The target was a pyridoxamine 5'-phosphate oxidase N-terminal domain-containing protein from Clostridium.

Target sequence: MDICKYRKLYTNEITSIINTKKICNLGSINSGVADITPMWYIFESDNDNNLSFYFINMNDEVNLKNLKETDKVCIAFENYILDFYMGAYQSVTAHGTVHLVTDFSEKEYILGKFRKKYSIEECQKKTSGFTYIKVFIDDISGRQY

Starting binder sequence: QKREARIYKAAMRASAKAEHQLDILEFLIKYFEKNGLDGKAVKALKKEYRRLEKRSEALQKIILSLLKNN

All structures and binding effects described here were computed, and none were measured.

The first round introduced Phe27Leu + Leu64Ala into the binder. Phe27, on the first helix, had rested against target Tyr80, Ile81, Leu82 and Gly87, and Leu64, on the second, against target Trp40 and Ile120. Predicted affinity increased, and the variant became the parent sequence. Leu27 retained Ile81 and Leu82, and Ala64 retained Ile120, while binder Leu67 reached Ile120 and Lys68 formed a salt bridge with target Glu121. Smaller side chains may have let the helices settle closer, although neither mutation could be credited alone.

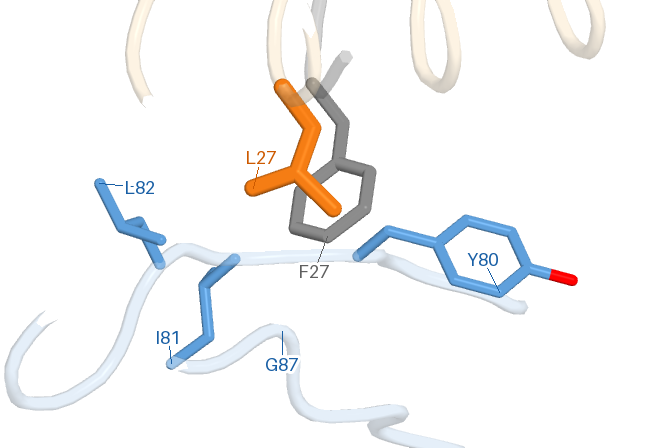
Phe27Leu beside target Tyr80, Ile81, Leu82 and Gly87, with the old side chain in gray, the new one in orange and target residues in blue. Dashes in these pictures mark polar contacts in a single prediction; the text goes by what most predictions agree on, which may be fewer bonds.

Round two tested Lys2Gly + Arg13Tyr + Glu19Met + Lys30Leu, all on the first helix. Arg13 had lain against target Pro38 and Glu19 had paired with target Lys22, whereas Lys30 only grazed target Leu82 and Lys2 had no lasting partner. Computed binding went down sharply, and the complex could not be modelled reliably. Losing the charge pair or replacing Arg13 might have contributed, as might glycine's tendency to loosen a helix.

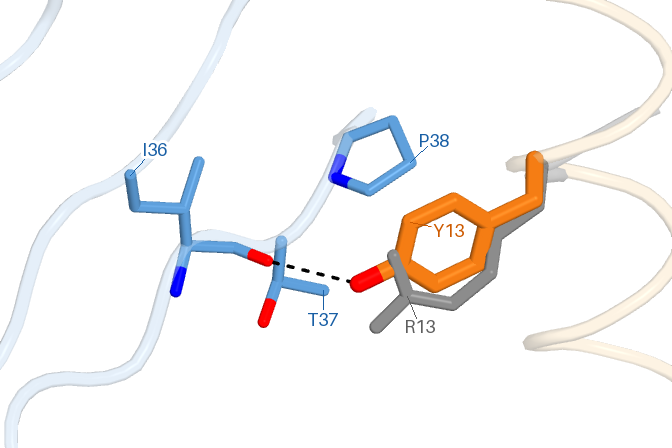
Arg13Tyr near target Ile36, Thr37 and Pro38.

Arg13Tyr + Ala16Arg + Ala64Phe followed. Arg13 and Ala16 had shared target Pro38, with Ala16 also touching target Ile23, and Ala64 had met target Ile120. This variant came out far behind in the prediction, with its placement uncertain. Both alanines had given way to much larger residues, so crowding was a plausible cause.

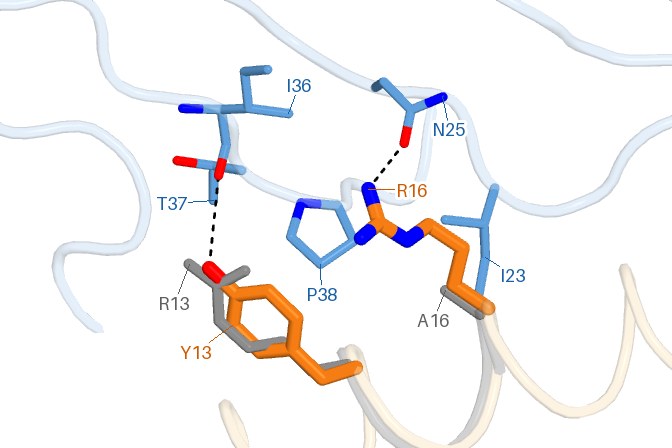
Ala16Arg + Arg13Tyr around target Ile23, Asn25, Ile36 and Pro38.

In round four, Met12Leu + Ile24Val + Lys68Ala altered both helices. Met12 had covered target Pro38, Met39 and Trp40, Ile24 had touched target Tyr80, and Lys68 had lain along target Cys123 and Glu121, pairing with the latter. Computed binding went up, making this the new parent sequence. Leu12 kept Met39 and Trp40, Val24 had no stable contact, Ala68 only skimmed the target's Ile120 loop, and binder Glu4 gained target Met58. These mostly reduced contacts did not explain the gain, but the Glu121 salt bridge appeared dispensable.

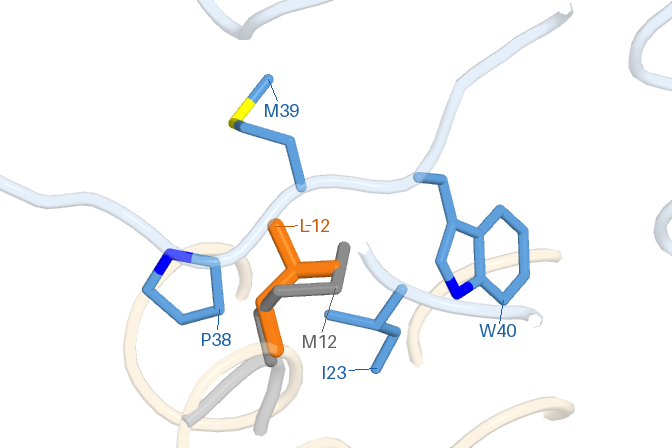
Met12Leu with target Ile23, Pro38, Met39 and Trp40.

Next came Lys34Phe + Leu66Ala. Lys34, late in the first helix, had leaned on target Tyr85, and Leu66, on the second, had just brushed target Phe130. Predicted affinity decreased, and the parent sequence was retained. Phe34 touched target Leu82 as well as Tyr85, and Ala66 still brushed Phe130, so the contacts offered no clear reason. An added hydrophobic contact had not been enough to improve the design.

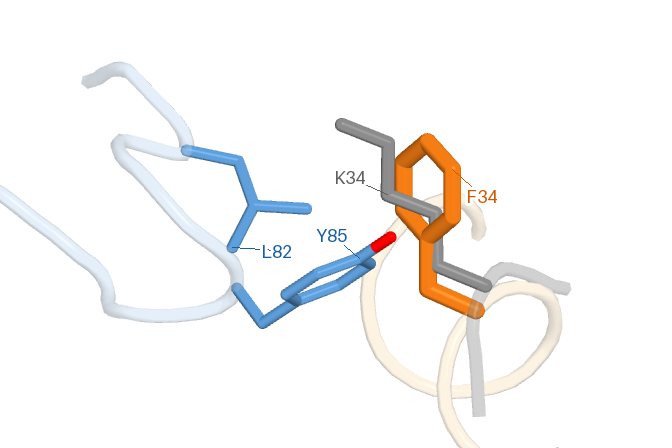
Lys34Phe next to target Leu82 and Tyr85.

Round six examined Ala64Val + Ala68Lys on the second helix, where Ala64 had touched target Ile120 and Ala68 had skimmed Ile120, Glu121 and Cys123. The pair came out behind in the prediction. Val64 added target Trp40, and Lys68 met Ile120 without recovering its salt bridge, but binder Leu67 lost target Ile56 and Ile120. The larger side chains may have propped the helix away from the surface.

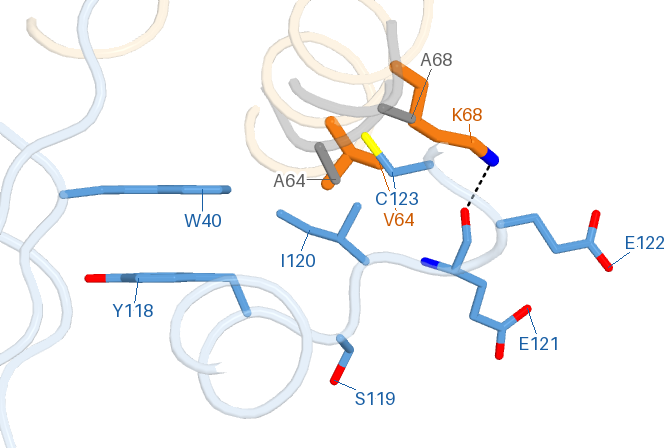
Ala68Lys + Ala64Val facing target Trp40 and the segment from Tyr118 to Cys123.

Ala16Trp + Gln60Ser + Leu67Pro + Asn70Asp made up round seven. Ala16 had faced target Ile23 and Pro38, and Gln60 target Trp40. Leu67 had nestled among target Trp40, Ile56, Ile120 and Phe130, while the terminal Asn70 touched target Phe130 and hydrogen-bonded to Tyr132. Predicted affinity decreased greatly, and no dependable arrangement emerged. Tryptophan probably exceeded the space at position 16, and proline, which lacks a backbone amide hydrogen, could have disrupted the second helix.

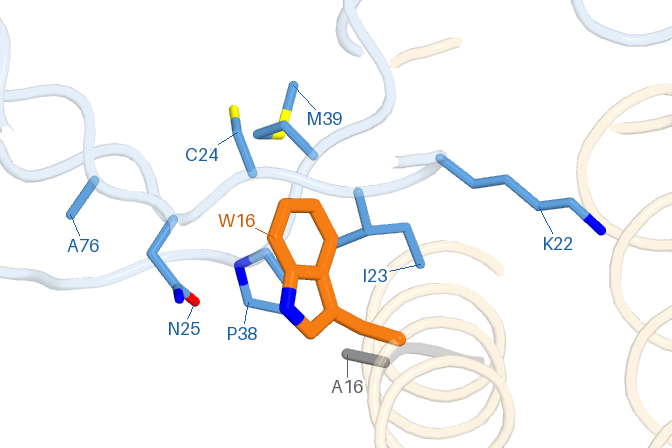
Ala16Trp, overlaid on the parent's pose, among target Lys22, Ile23, Asn25, Pro38 and Met39.

The eighth round combined Glu4Met + Leu12Ile + Glu19Lys. Glu4 had contacted target Met58, Leu12 had sat on target Met39 and Trp40, and Glu19 had held its salt bridge to target Lys22. Computed binding went down steeply, leaving the binder's position in doubt. Lysine at position 19 would have replaced attraction to Lys22 with repulsion, and isoleucine's branch near the backbone may have fitted position 12 poorly.

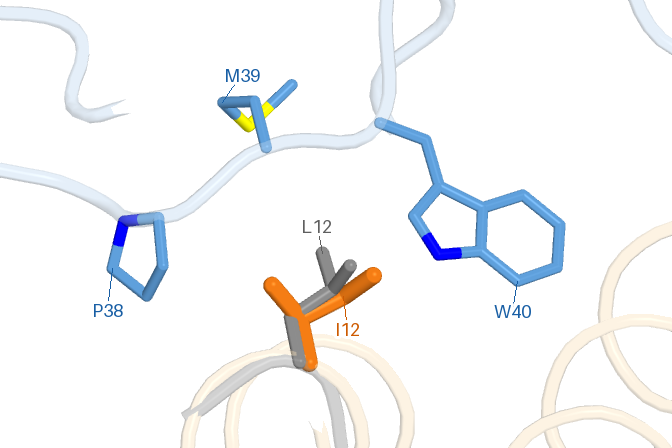
Leu12Ile, superimposed on the parent's pose, beside target Pro38, Met39 and Trp40.

Round nine brought Glu4Asp + Leu27Asn + Ala68Gln. Glu4 had touched target Met58, Leu27 had covered target Tyr80, Ile81 and Leu82, and Ala68 had made glancing contact with the target's Ile120 loop. In the prediction, the variant came out far behind. Asp4 kept Met58, Asn27 hydrogen-bonded to the backbone of Tyr80 and Leu82, and Gln68 to that of target Glu121. However, binder Leu67 lost Ile120 and Asn70 lost its bond to target Tyr132. The new hydrogen bonds probably did not repay the loss of hydrophobic packing and the cost of stripping water from polar groups.

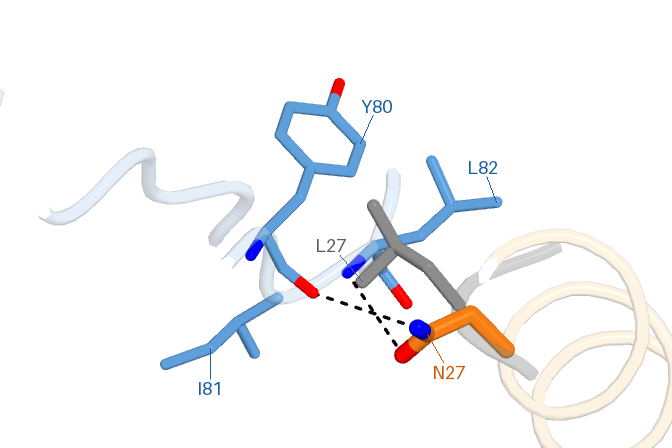
Leu27Asn against target Tyr80, Ile81 and Leu82.

The tenth round tried Ala16Thr + Lys34Gln + Leu67Ile. Ala16 had touched target Ile23 and Pro38, Lys34 target Tyr85, and Leu67 target Trp40, Ile56, Ile120 and Phe130. Predicted affinity decreased. Thr16 lost Pro38, Gln34 had no regular partner, and Ile67 lost Ile56. Binder Tyr8 gained Phe130, and Asn70 exchanged its bond to target Tyr132 for contacts with target Met58 and the Gly129 backbone. Any of the losses could have outweighed these gains.

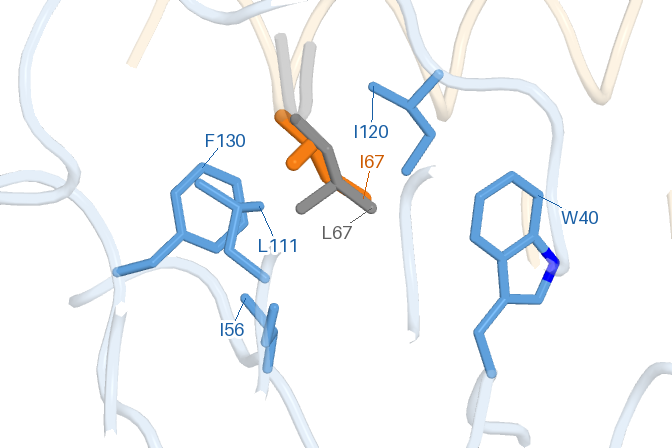
Leu67Ile among target Trp40, Ile56, Leu111, Ile120 and Phe130.

Round eleven applied Tyr8Phe + Glu19Gln + Asp23Ser + Leu67Ile. Tyr8 had touched target Met58 and hydrogen-bonded to the target's Ile56 backbone, Glu19 and Asp23 had formed salt bridges with target Lys22 and Lys21, respectively, and Leu67 had occupied the hydrophobic site by target Trp40. The combination came out ahead in the prediction and became the parent sequence. Phe8 lay against target Asn57, Met58 and Phe130, and Ile67 against Trp40, Ile120 and Phe130. Gln19 hydrogen-bonded to the backbone of target Lys22 and Ile23, and Ser23 to Lys21. Binder Ser15, Leu27 and Lys34 also gained contacts, although Asn70 lost its bond to target Tyr132. Neutral hydrogen bonds and better aromatic packing may have outweighed the salt bridges. Leu67Ile had now appeared on both sides of the comparison, so its own effect remained unresolved.

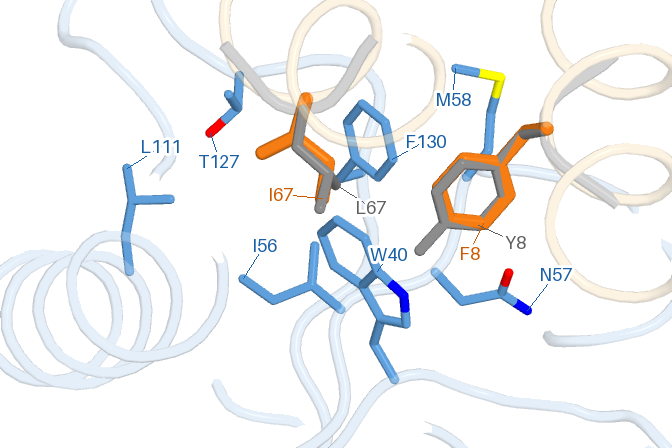
Leu67Ile + Tyr8Phe around target Trp40, Ile56, Asn57, Met58 and Phe130.

Lys30Asp + Tyr31Ile + Lys34His then changed the end of the first helix. Lys30 had grazed target Leu82, Tyr31 had rested on it, and Lys34 had spanned Leu82 and target Tyr85. Computed binding went down heavily, without a trustworthy model of the complex. The cause was unclear, although every replacement of Lys34 so far had belonged to a variant that fell behind.

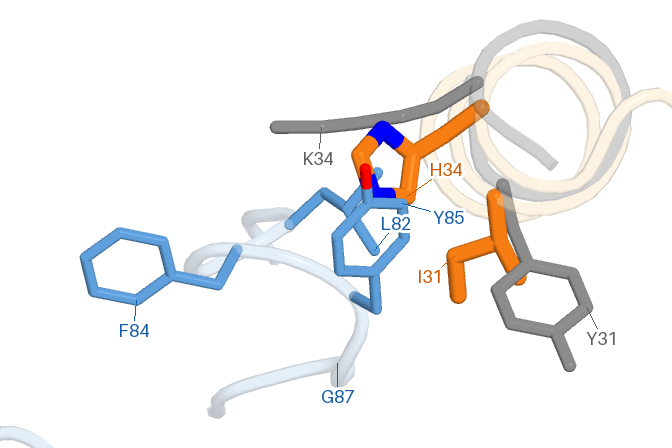
Lys34His + Tyr31Ile, placed on the parent's pose, near target Leu82, Phe84, Tyr85 and Gly87.

Round thirteen paired Lys9Ile with the reversions Leu27Phe + Ala64Leu. Lys9 had formed a salt bridge with target Asp60, Leu27 had covered target Tyr80, Ile81, Leu82 and Gly87, and Ala64 had touched target Ile120. A large decrease in predicted affinity followed, and the binding geometry was uncertain. The result agreed with the first round's preference for smaller residues at 27 and 64, but the lost salt bridge might also have mattered.

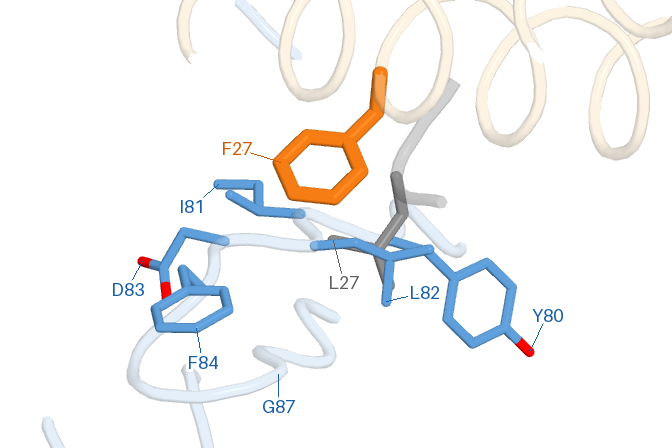
Leu27Phe beside the target segment from Tyr80 to Phe84, and Gly87.

Phe8Thr + Arg13Tyr came next. Phe8 had lain against target Asn57, Met58 and Phe130, and Arg13 against target Pro38. The variant came out far behind in the prediction. Thr8 made only a hydrogen bond to target Asn59, while Tyr13 kept Pro38 and bonded to the target's Ile36 backbone. Binder Glu4 and Ala5 both lost Met58, although Ile67 gained it. Removing the ring probably loosened the start of the first helix, but Arg13Tyr, present in earlier large declines, was also suspect.

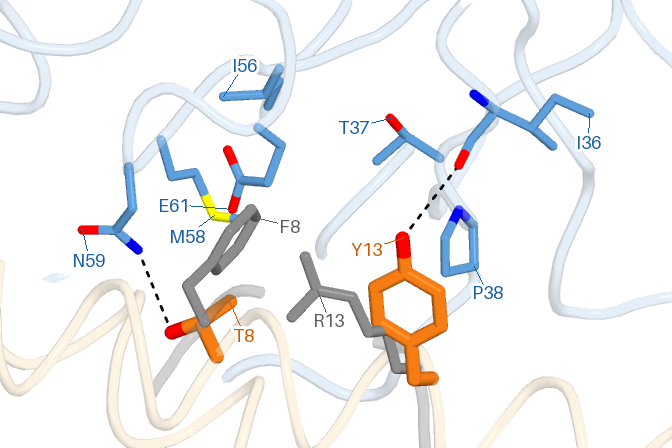
Phe8Thr + Arg13Tyr with target Ile36, Pro38, Met58 and Asn59.

Round fifteen tested Tyr31Ile + Gln60His. Tyr31 had rested on target Leu82, while Gln60 had touched target Trp40 and Tyr118 and hydrogen-bonded to target Lys22 and the Tyr118 backbone. Computed binding went up, and both mutations entered the parent sequence. His60 preserved all of glutamine's contacts, Ile31 only grazed Leu82 and target Gly87, and binder Ser15 lost target Ile23. Histidine's rigid ring may have suited its aromatic neighbours, though the contacts alone did not explain the improvement. Tyr31Ile was evidently tolerable here, pointing to its companions as the likelier problem in round twelve.

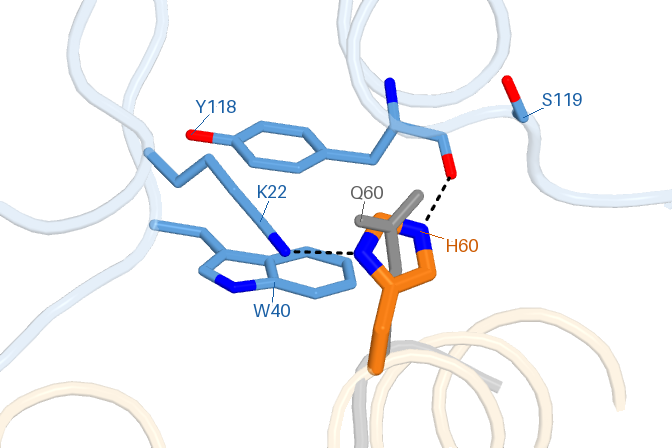
Gln60His among target Lys22, Trp40, Tyr118 and Ser119.

Round sixteen introduced Ala5Met + Arg13Ile + Gln19Trp + Ile63Leu. Ala5 had touched target Met58 and Asp60, Arg13 target Pro38, and Ile63 target Trp40, while Gln19 had hydrogen-bonded to the backbone of target Lys22 and Ile23. Predicted affinity decreased sharply, and the binder could not be placed with confidence. Tryptophan could hardly have reproduced the amide's bonds, and added bulk at position 5 or the loss of Arg13 may have compounded the problem.

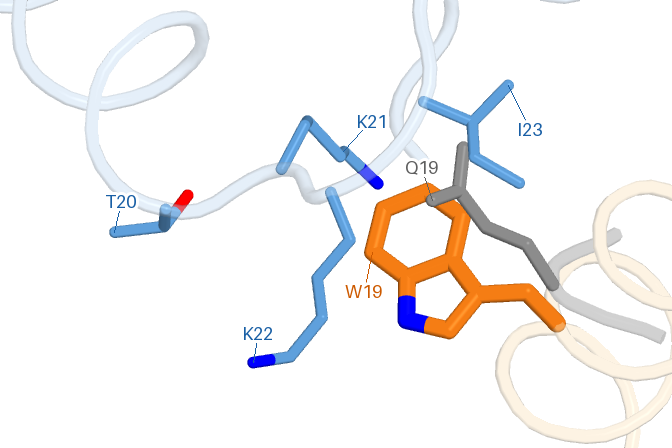
Gln19Trp beside target Thr20, Lys21, Lys22 and Ile23.

The best design was that of round fifteen, which retained the mutations of rounds one, four and eleven. It came out far ahead of the starting binder in the prediction, with a confidently modelled interface.

Final binder sequence: QKREARIFKAALRASAKAQHQLSVLELLIKIFEKNGLDGKAVKALKKEYRRLEKRSEALHKIIASLIANN

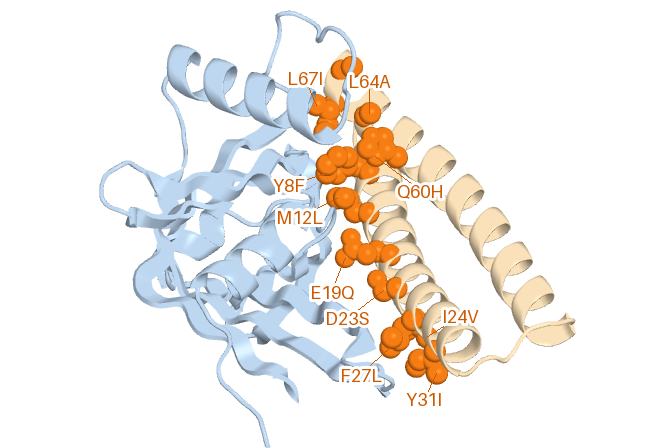
The whole final complex, with the target in pale blue, the binder in pale orange and side chains that differ from the start as orange spheres.

Because mutations were always combined, preferences at single positions remained inferences. The predictions favored hydrophobic side chains of well-matched size along both helices: Phe8 against target Met58 and Phe130, Leu12 and Ile63 against target Trp40, Leu27 on target Tyr80 to Leu82, and isoleucine or leucine at 67 among target Trp40, Ile120 and Phe130. Polar contacts were best supplied by Gln19, bonding to the backbone of target Lys22 and Ile23, and by His60, beside target Trp40 and Tyr118. The predictions also favored keeping Arg13 on target Pro38, Lys34 by target Tyr85, and alanine at 16, 64 and 68. They argued against enlarging those alanines, placing lysine or a bulky hydrophobic residue at 19, putting proline in the second helix, or trading the hydrophobic packing at 8 and 27 for small polar side chains, even when these formed new hydrogen bonds.